Interviewer: The target is a bacterial SUI1 domain-containing protein: MKRSSTGGLVYSTESGRMCPVCRQALAQCQCKSSAPAPAGDGVARVSRETKGRGGKSVTLVRGLALDPVALGVLGKQLRTACGSGGTVKDGVIEVQGDHCDRIIDTLTKSGHRAKRAGG

The starting binder is a nanobody, numbered sequentially like the target: QVQLQESGGGLVQAGGSLRLSCAASGSIVIILFMGWYRQAPGKLRELVAAILNLGVSAYADSVKGRFTISRDNAKNTVYLQMNSLKAEDTAVYYCNALIRLEEGTRYYWGQGTQVTVSS

This is the structural model for those sequences.
């Protein structure tokens, strides 16, 4: 019996490996010409959090509909603009320190839509 | 309708130089990201260089020091200056851009330009 609607593969001549962005078979991937950005409305949501019991602030950027390459480059730009360390993990840009306003300004000047979350 | 037009590819001797250009045209609100990827026969497409709207750039380790990416925002054009070319740089080079339209943000790819490094 052939199944086409489940995550489990019983047997299929067309479903080897799938593209993680468009979820088509790699031979049929259409990411070349006009793939949409990953899910979300594309508005960056910038928030401050306190990490650990030491109370250190970090600024998080979520909700950008970017692939990992573009997100990594943008993360570098934001860390440089703030003069701070940080990382990019799981679609979230983290910048050490309390930089919400500067990050929103930098994102807006670079053409992204951005807003402060939680406030 | 958005189109990316690559130019500047061709045949060059090892040690030589080429300059690739990619111009974006159409109904563009803003270009958030532009970059170059390449694909050699039998290999996956890989990042070569990328540049954000505010000028932060990133390079693959294999091309650092030899390739330089730049962009002219007034012309919606990105350039890749390729110096000290090696046989392993032979590939189809694709322009890639993340572009905000009024209806949403999408990735666009050019059709590719062949770079062949002899010897």
């Amino acid at each position: 019996m052939k199944r086409s609607s489940t995550g489990g593969l019983v047997y299929s001549t067309e479903s080897g490996r799938m593209c993680p962005v468009c979820r088509q078979a790699l031979a049929q991937c259409q990411c070349k010409s006009s793939a949409p950005a990953p899910a979300g409305d594309g508005v960056a949501r910038v928030s401050r959090e306190t990490k650990g019991r030491g109370g250190k602030s970090v600024t998080l950027v979520r909700g950008l509909a970017l692939d990992p390459v573009a997100l990594g480059v943008l993360g570098k730009q934001l860390r440089t603009a703030c003069g701070s360390g940080g990382t990019v993990k799981d679609g979230v840009i983290e910048v050490q320190g309390d930089h919400c306003d500067r990050i929103i300004d930098t994102l807006t000047k670079s053409g992204h839509r951005a807003k402060r979350a939680g406030g | 309708q958005v189109q990316l037009q690559e130019s500047g590819g061709g045949l060059v001797q090892a040690g030589g130089s080429l300059r690739l250009s990619c111009a974006a045209s159409g109904s563009i609100v803003i270009i958030l990201f532009m970059g170059w990827y390449r694909q050699a026969p039998g290999k996956l497409r890989e990042l070569v260089a990328a540049i954000l709207n505010l000028g932060v750039s990133a390079y693959a380790d294999s091309v650092k020091g030899r390739f330089t990416i730049s962009r002219d925002n007034a012309k919606n054009t990105v350039y890749l200056q390729m110096n000290s070319l090696k046989a392993e740089d032979t590939a189809v080079y694709y322009c890639n851009a993340l572009i905000r339209l009024e209806e949403g943000t999408r990735y666009y790819w050019g059709q590719g330009t062949q770079v062949t490094v002899s010897s």

Designer: All structures and binding effects here are computed estimates, with no experimental test behind them.

Interviewer: What happens with binder mutations Leu54 to Ile, Tyr107 to Arg and Tyr108 to Gln?

Designer: The variant scores level with the start, which remains the current lead. In CDR3, Arg107 trades hydrogen bonds to target Ala35 and Asp67 for a salt bridge with Asp67, and Gln108 lets go of target Ser34. In CDR2, Ile54 loses target Lys109. Gains and losses may cancel.

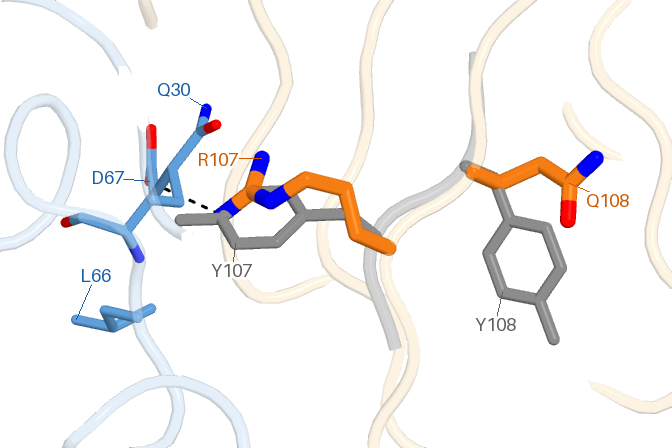
Tyr107 to Arg and Tyr108 to Gln near target Leu66 and Asp67, with old side chains gray, new ones orange and target residues blue. The close-ups each come from a single predicted structure, whose polar contacts are dashed; the text follows the consensus of the predictions, so the two can differ.

Interviewer: And Asn53 to Ser, Val56 to Phe and Thr105 to Ile?

Designer: That scores far above the start and becomes the current lead. Ser53 preserves the hydrogen bond to target Ser110's backbone. Phe56 adds target Val73 to valine's contacts with Lys76 and Gln77, plausibly covering more of that helix. Ile105 gains packing and a backbone hydrogen bond with target Ala37. This variant cannot apportion the credit.

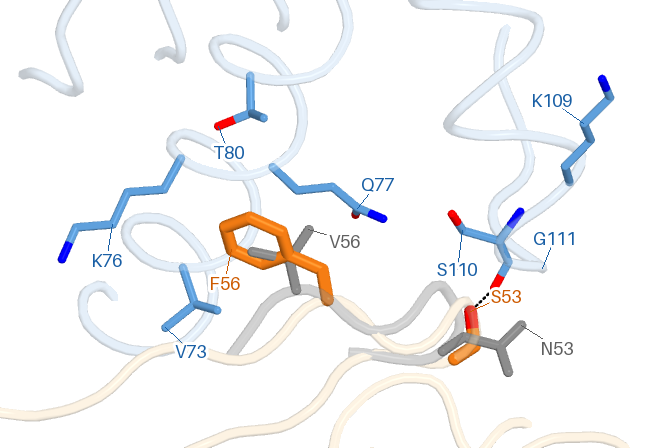
Val56 to Phe and Asn53 to Ser, with target Val73, Lys76, Gln77 and Ser110.

Interviewer: What about returning Ile105 to Thr, with Tyr107 to Gln?

Designer: The pair is computed to be unfavorable. Thr105 loses target Ala37. Gln107 still hydrogen-bonds to target Asp67, but gives up tyrosine's bonds to the backbone of Ala35 and Asp67. Either mutation could be responsible.

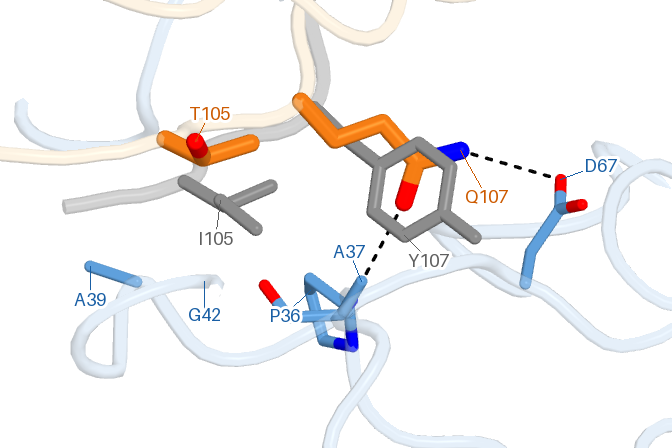
Tyr107 to Gln and Ile105 to Thr, with target Pro36, Ala37 and Asp67.

Interviewer: How does Tyr107 to Ser fare alone?

Designer: It scores above the current lead and replaces it. Serine abandons tyrosine's contacts with target Ala35, Ala37, Pro38 and Asp67 and only grazes Ser34. The pose shifts, and Ile105 loses target Ala37 too. The contacts don't explain the gain, but those loop interactions appear dispensable.

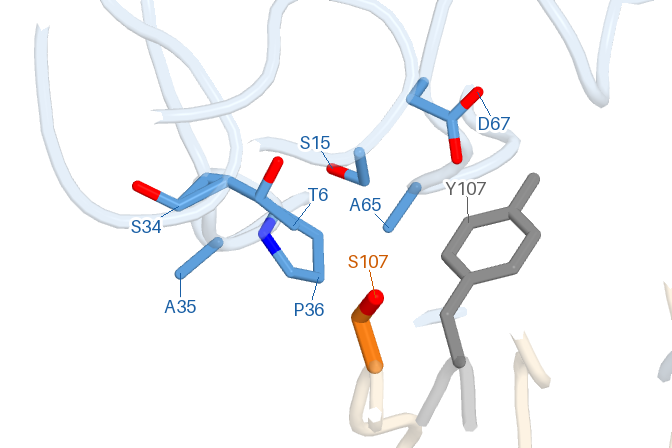
Tyr107 to Ser, with target Ser34, Ala35 and Asp67.

Interviewer: And Ala50 to Gly, in CDR2?

Designer: That falls below the current lead. Alanine's methyl group rests against target Val73, while glycine makes no stable contact. Lost hydrophobic packing or added backbone flexibility could account for it.

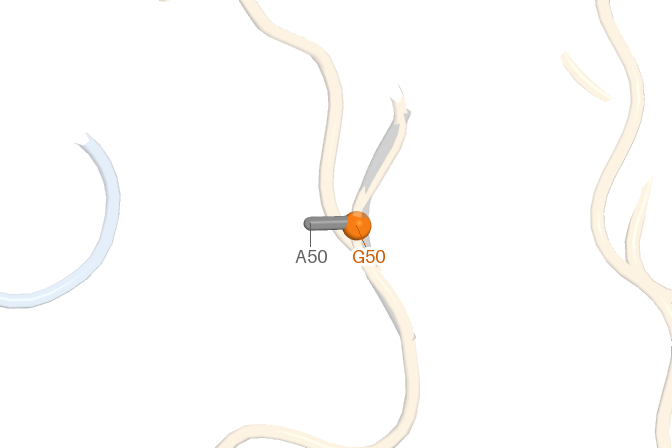
Ala50 to Gly, with no target residue near enough to draw.

Interviewer: What does Leu54 to Trp do?

Designer: It is computed to be strongly unfavorable. Leucine lies against target Lys109 and Ser110. Tryptophan gains a hydrogen bond to Ser110 but loses Lys109, suggesting that its bulky rings fit this helix end poorly.

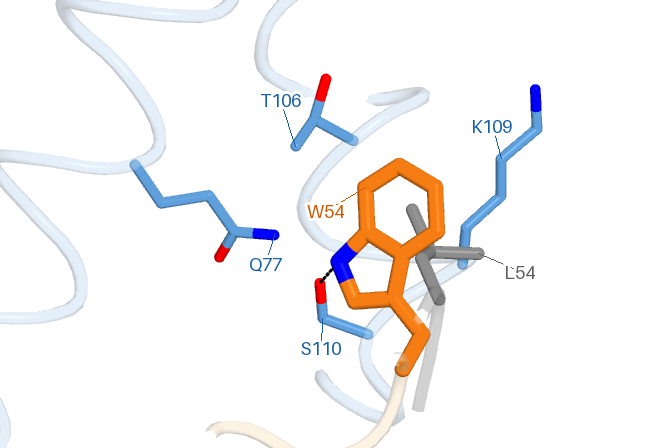
Leu54 to Trp, with target Gln77, Lys109 and Ser110.

Interviewer: And Leu52 to Phe?

Designer: The variant scores far below the current lead. Leucine nestles against target Val73, Leu74 and Gln77, whereas phenylalanine yields no reliable binding pose. The ring may be too large for that space.

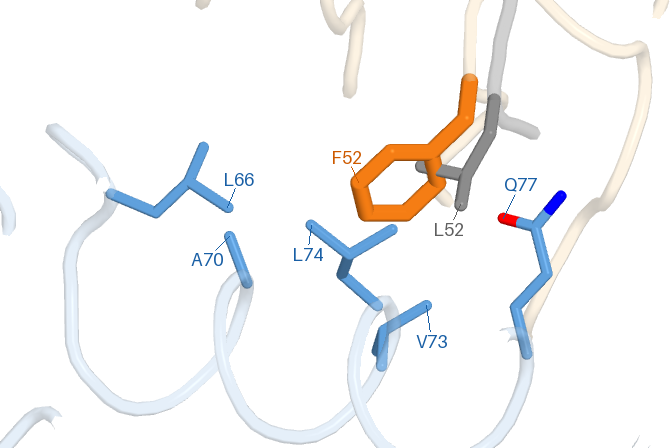
Leu52 to Phe, with target Val73, Leu74 and Gln77.

Interviewer: How about Phe33 to Tyr with Ser107 to Gln?

Designer: Together they are computed to be highly unfavorable. In CDR1, Tyr33 keeps phenylalanine's contacts with target Ala70 and Val73, and Gln107 gains a hydrogen bond to target Asp67. No lost contact explains the drop. A hydroxyl may be costly beside that nonpolar patch, but its effect isn't isolated.

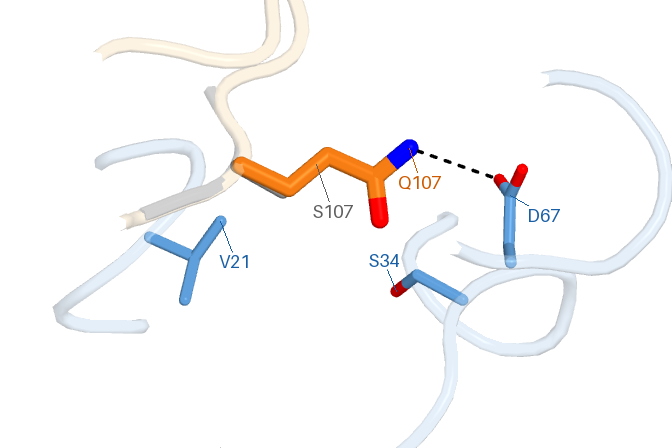
Ser107 to Gln, with target Ser34 and Asp67.

Interviewer: What of Leu52 to Val?

Designer: It scores below the current lead. The shorter side chain loses target Leu74 and only brushes Val73 and Gln77. Since phenylalanine also does worse, the site seems to need leucine's size and shape, beyond mere hydrophobicity.

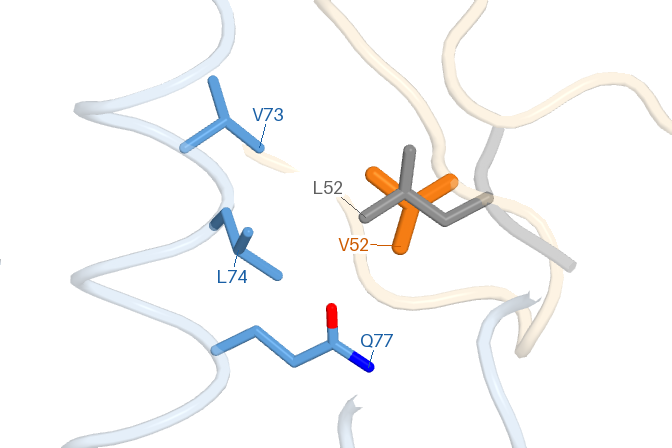
Leu52 to Val, with target Val73, Leu74 and Gln77.

Interviewer: And Phe33 to Ser, Ala58 to Leu and Ile105 to Met?

Designer: This combination lands far below the current lead, with no trustworthy pose. Previously, Phe33 covered target Ala70 and Val73, Ala58 touched Val73, and Ile105 had no lasting contact. Removing the ring or crowding Val73 could be to blame.

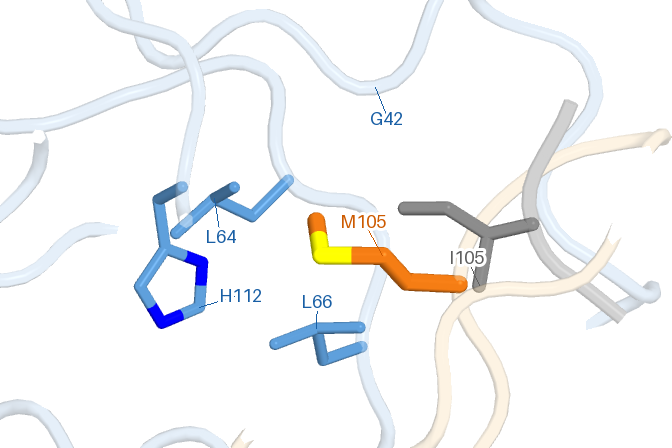
Ile105 to Met, with target Gly42, Leu66 and His112.

Interviewer: What comes of Leu32 to Ile, Phe33 to Tyr and Leu52 to Thr?

Designer: The set is computed to be very unfavorable. Ile32 retains target Gly111 and His112, and Tyr33 retains Ala70 and Val73. Thr52 hydrogen-bonds to target Gln77 but loses Val73 and Leu74. That lost packing echoes the valine result, though Tyr33 now features in another poor variant and is also suspect.

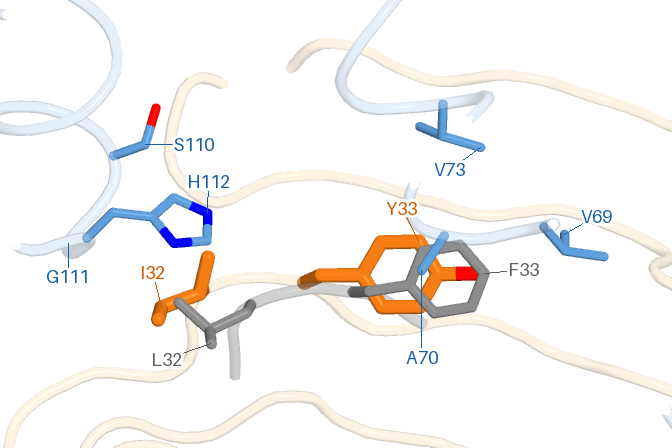
Phe33 to Tyr and Leu32 to Ile, with target Ala70, Val73, Gly111 and His112.

Interviewer: And Phe56 to Ala?

Designer: It scores far below the current lead. The ring spans target Val73, Lys76 and Gln77, while alanine reaches only Gln77. As the pose shifts, binder Tyr37 loses target Val69 and binder Ala50 loses Val73. This single mutation suggests that the ring anchors the binder on the helix.

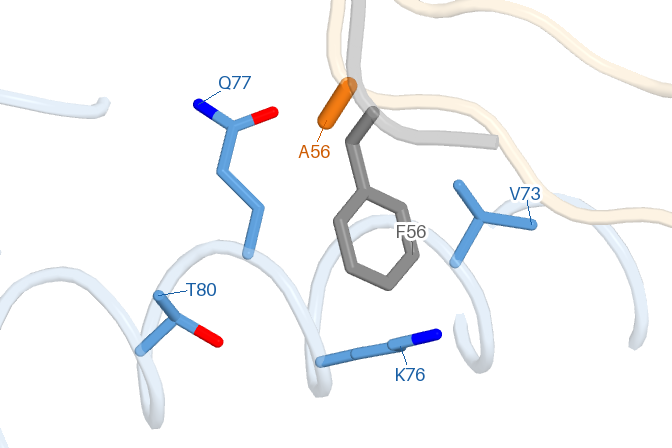
Phe56 to Ala, with target Val73, Lys76, Gln77 and Thr80.

Interviewer: What about Ser53 to Gln, Phe56 to Tyr and Ile105 to Lys?

Designer: That variant is computed to be unfavorable. Gln53 still touches target Ser110 but loses the hydrogen bond to its backbone. Tyr56 keeps the ring's contacts, and Lys105 adds a hydrogen bond to target His112. Glutamine may be too long to bond as serine and asparagine do, though the other mutations could contribute.

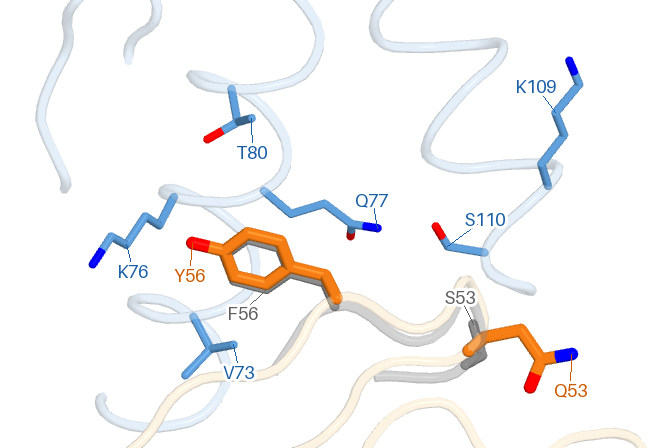
Phe56 to Tyr and Ser53 to Gln, with target Val73, Lys76, Gln77 and Ser110.

Interviewer: How does Arg100 to Met, in CDR3, turn out?

Designer: Far below the current lead, and without a dependable pose. Arginine hydrogen-bonds to target Gly111's backbone while sitting near the like-charged Arg113. Methionine removes any repulsion but cannot donate that bond, which seems to matter more.

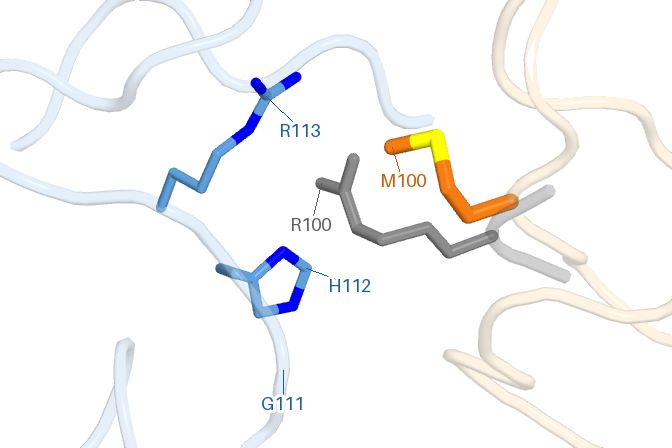
Arg100 to Met on the earlier design's pose, with target Gly111, His112 and Arg113.

Interviewer: And Ser57 to Gln with Ala58 to Asp?

Designer: The pair is computed to be favorable and becomes the current lead. Asp58 keeps alanine's contact with target Val73 and adds packing and a salt bridge with Lys76. Position 57 has no persistent contact before or after, so charge pairing is the likelier cause, though it isn't tested alone.

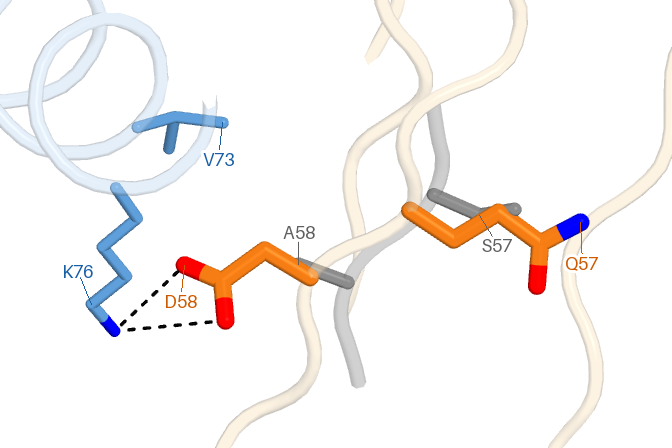
Ala58 to Asp and Ser57 to Gln, with target Val73 and Lys76.

Interviewer: What does Leu32 to Gln do?

Designer: It scores below the current lead. Leucine packs against target Gly111 and His112. Glutamine hydrogen-bonds to both, but packs only against His112, and binder Arg100 loses its bond to Gly111's backbone. The new polar group may compete with arginine there.

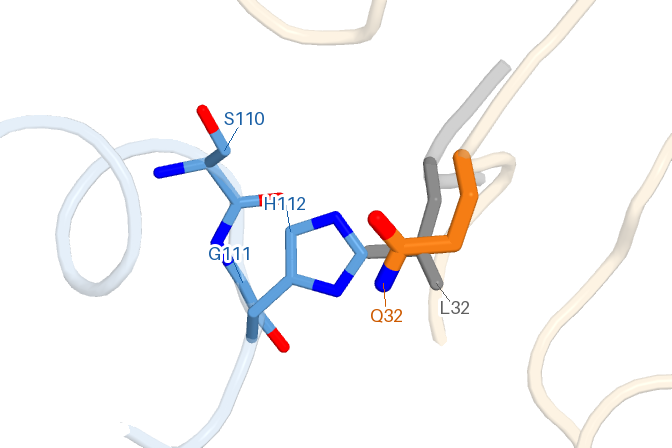
Leu32 to Gln, with target Ser110, Gly111 and His112.

Interviewer: Which design comes out best overall?

Designer: The one carrying Asn53 to Ser, Val56 to Phe, Ser57 to Gln, Ala58 to Asp, Thr105 to Ile and Tyr107 to Ser. It scores far above the start, with a confidently predicted interface.

Its sequence is: QVQLQESGGGLVQAGGSLRLSCAASGSIVIILFMGWYRQAPGKLRELVAAILSLGFQDYADSVKGRFTISRDNAKNTVYLQMNSLKAEDTAVYYCNALIRLEEGIRSYWGQGTQVTVSS

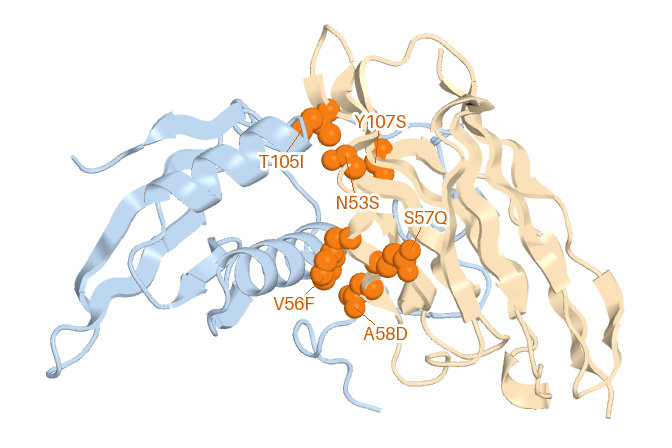
The whole final complex, with the target pale blue, the binder pale orange and side chains that differ from the start as orange spheres.

Interviewer: So what does this target want from a binder?

Designer: The predictions favor closely fitted hydrophobic cover on the target helix from Val69 to Thr80, centered on Val73. That means binder Phe33, Ala50, Leu52 and Phe56, with framework Tyr37 and Leu47 against target Val69. Binder Asp58 supplies a negative charge beside target Lys76.

Along target Lys109 to Arg113, they favor leucines at binder positions 32 and 54, a short polar residue at 53 bonding to target Ser110's backbone, and Arg100 bonding to target Gly111's backbone. At binder position 107, small serine is preferred to tyrosine.

They argue against resizing binder Leu52, enlarging Leu54 to tryptophan, trimming Ala50 or Phe56, swapping Arg100 for methionine and, less certainly, altering Phe33. An added hydrogen bond that costs packing or displaces an existing bond tends to be a poor trade.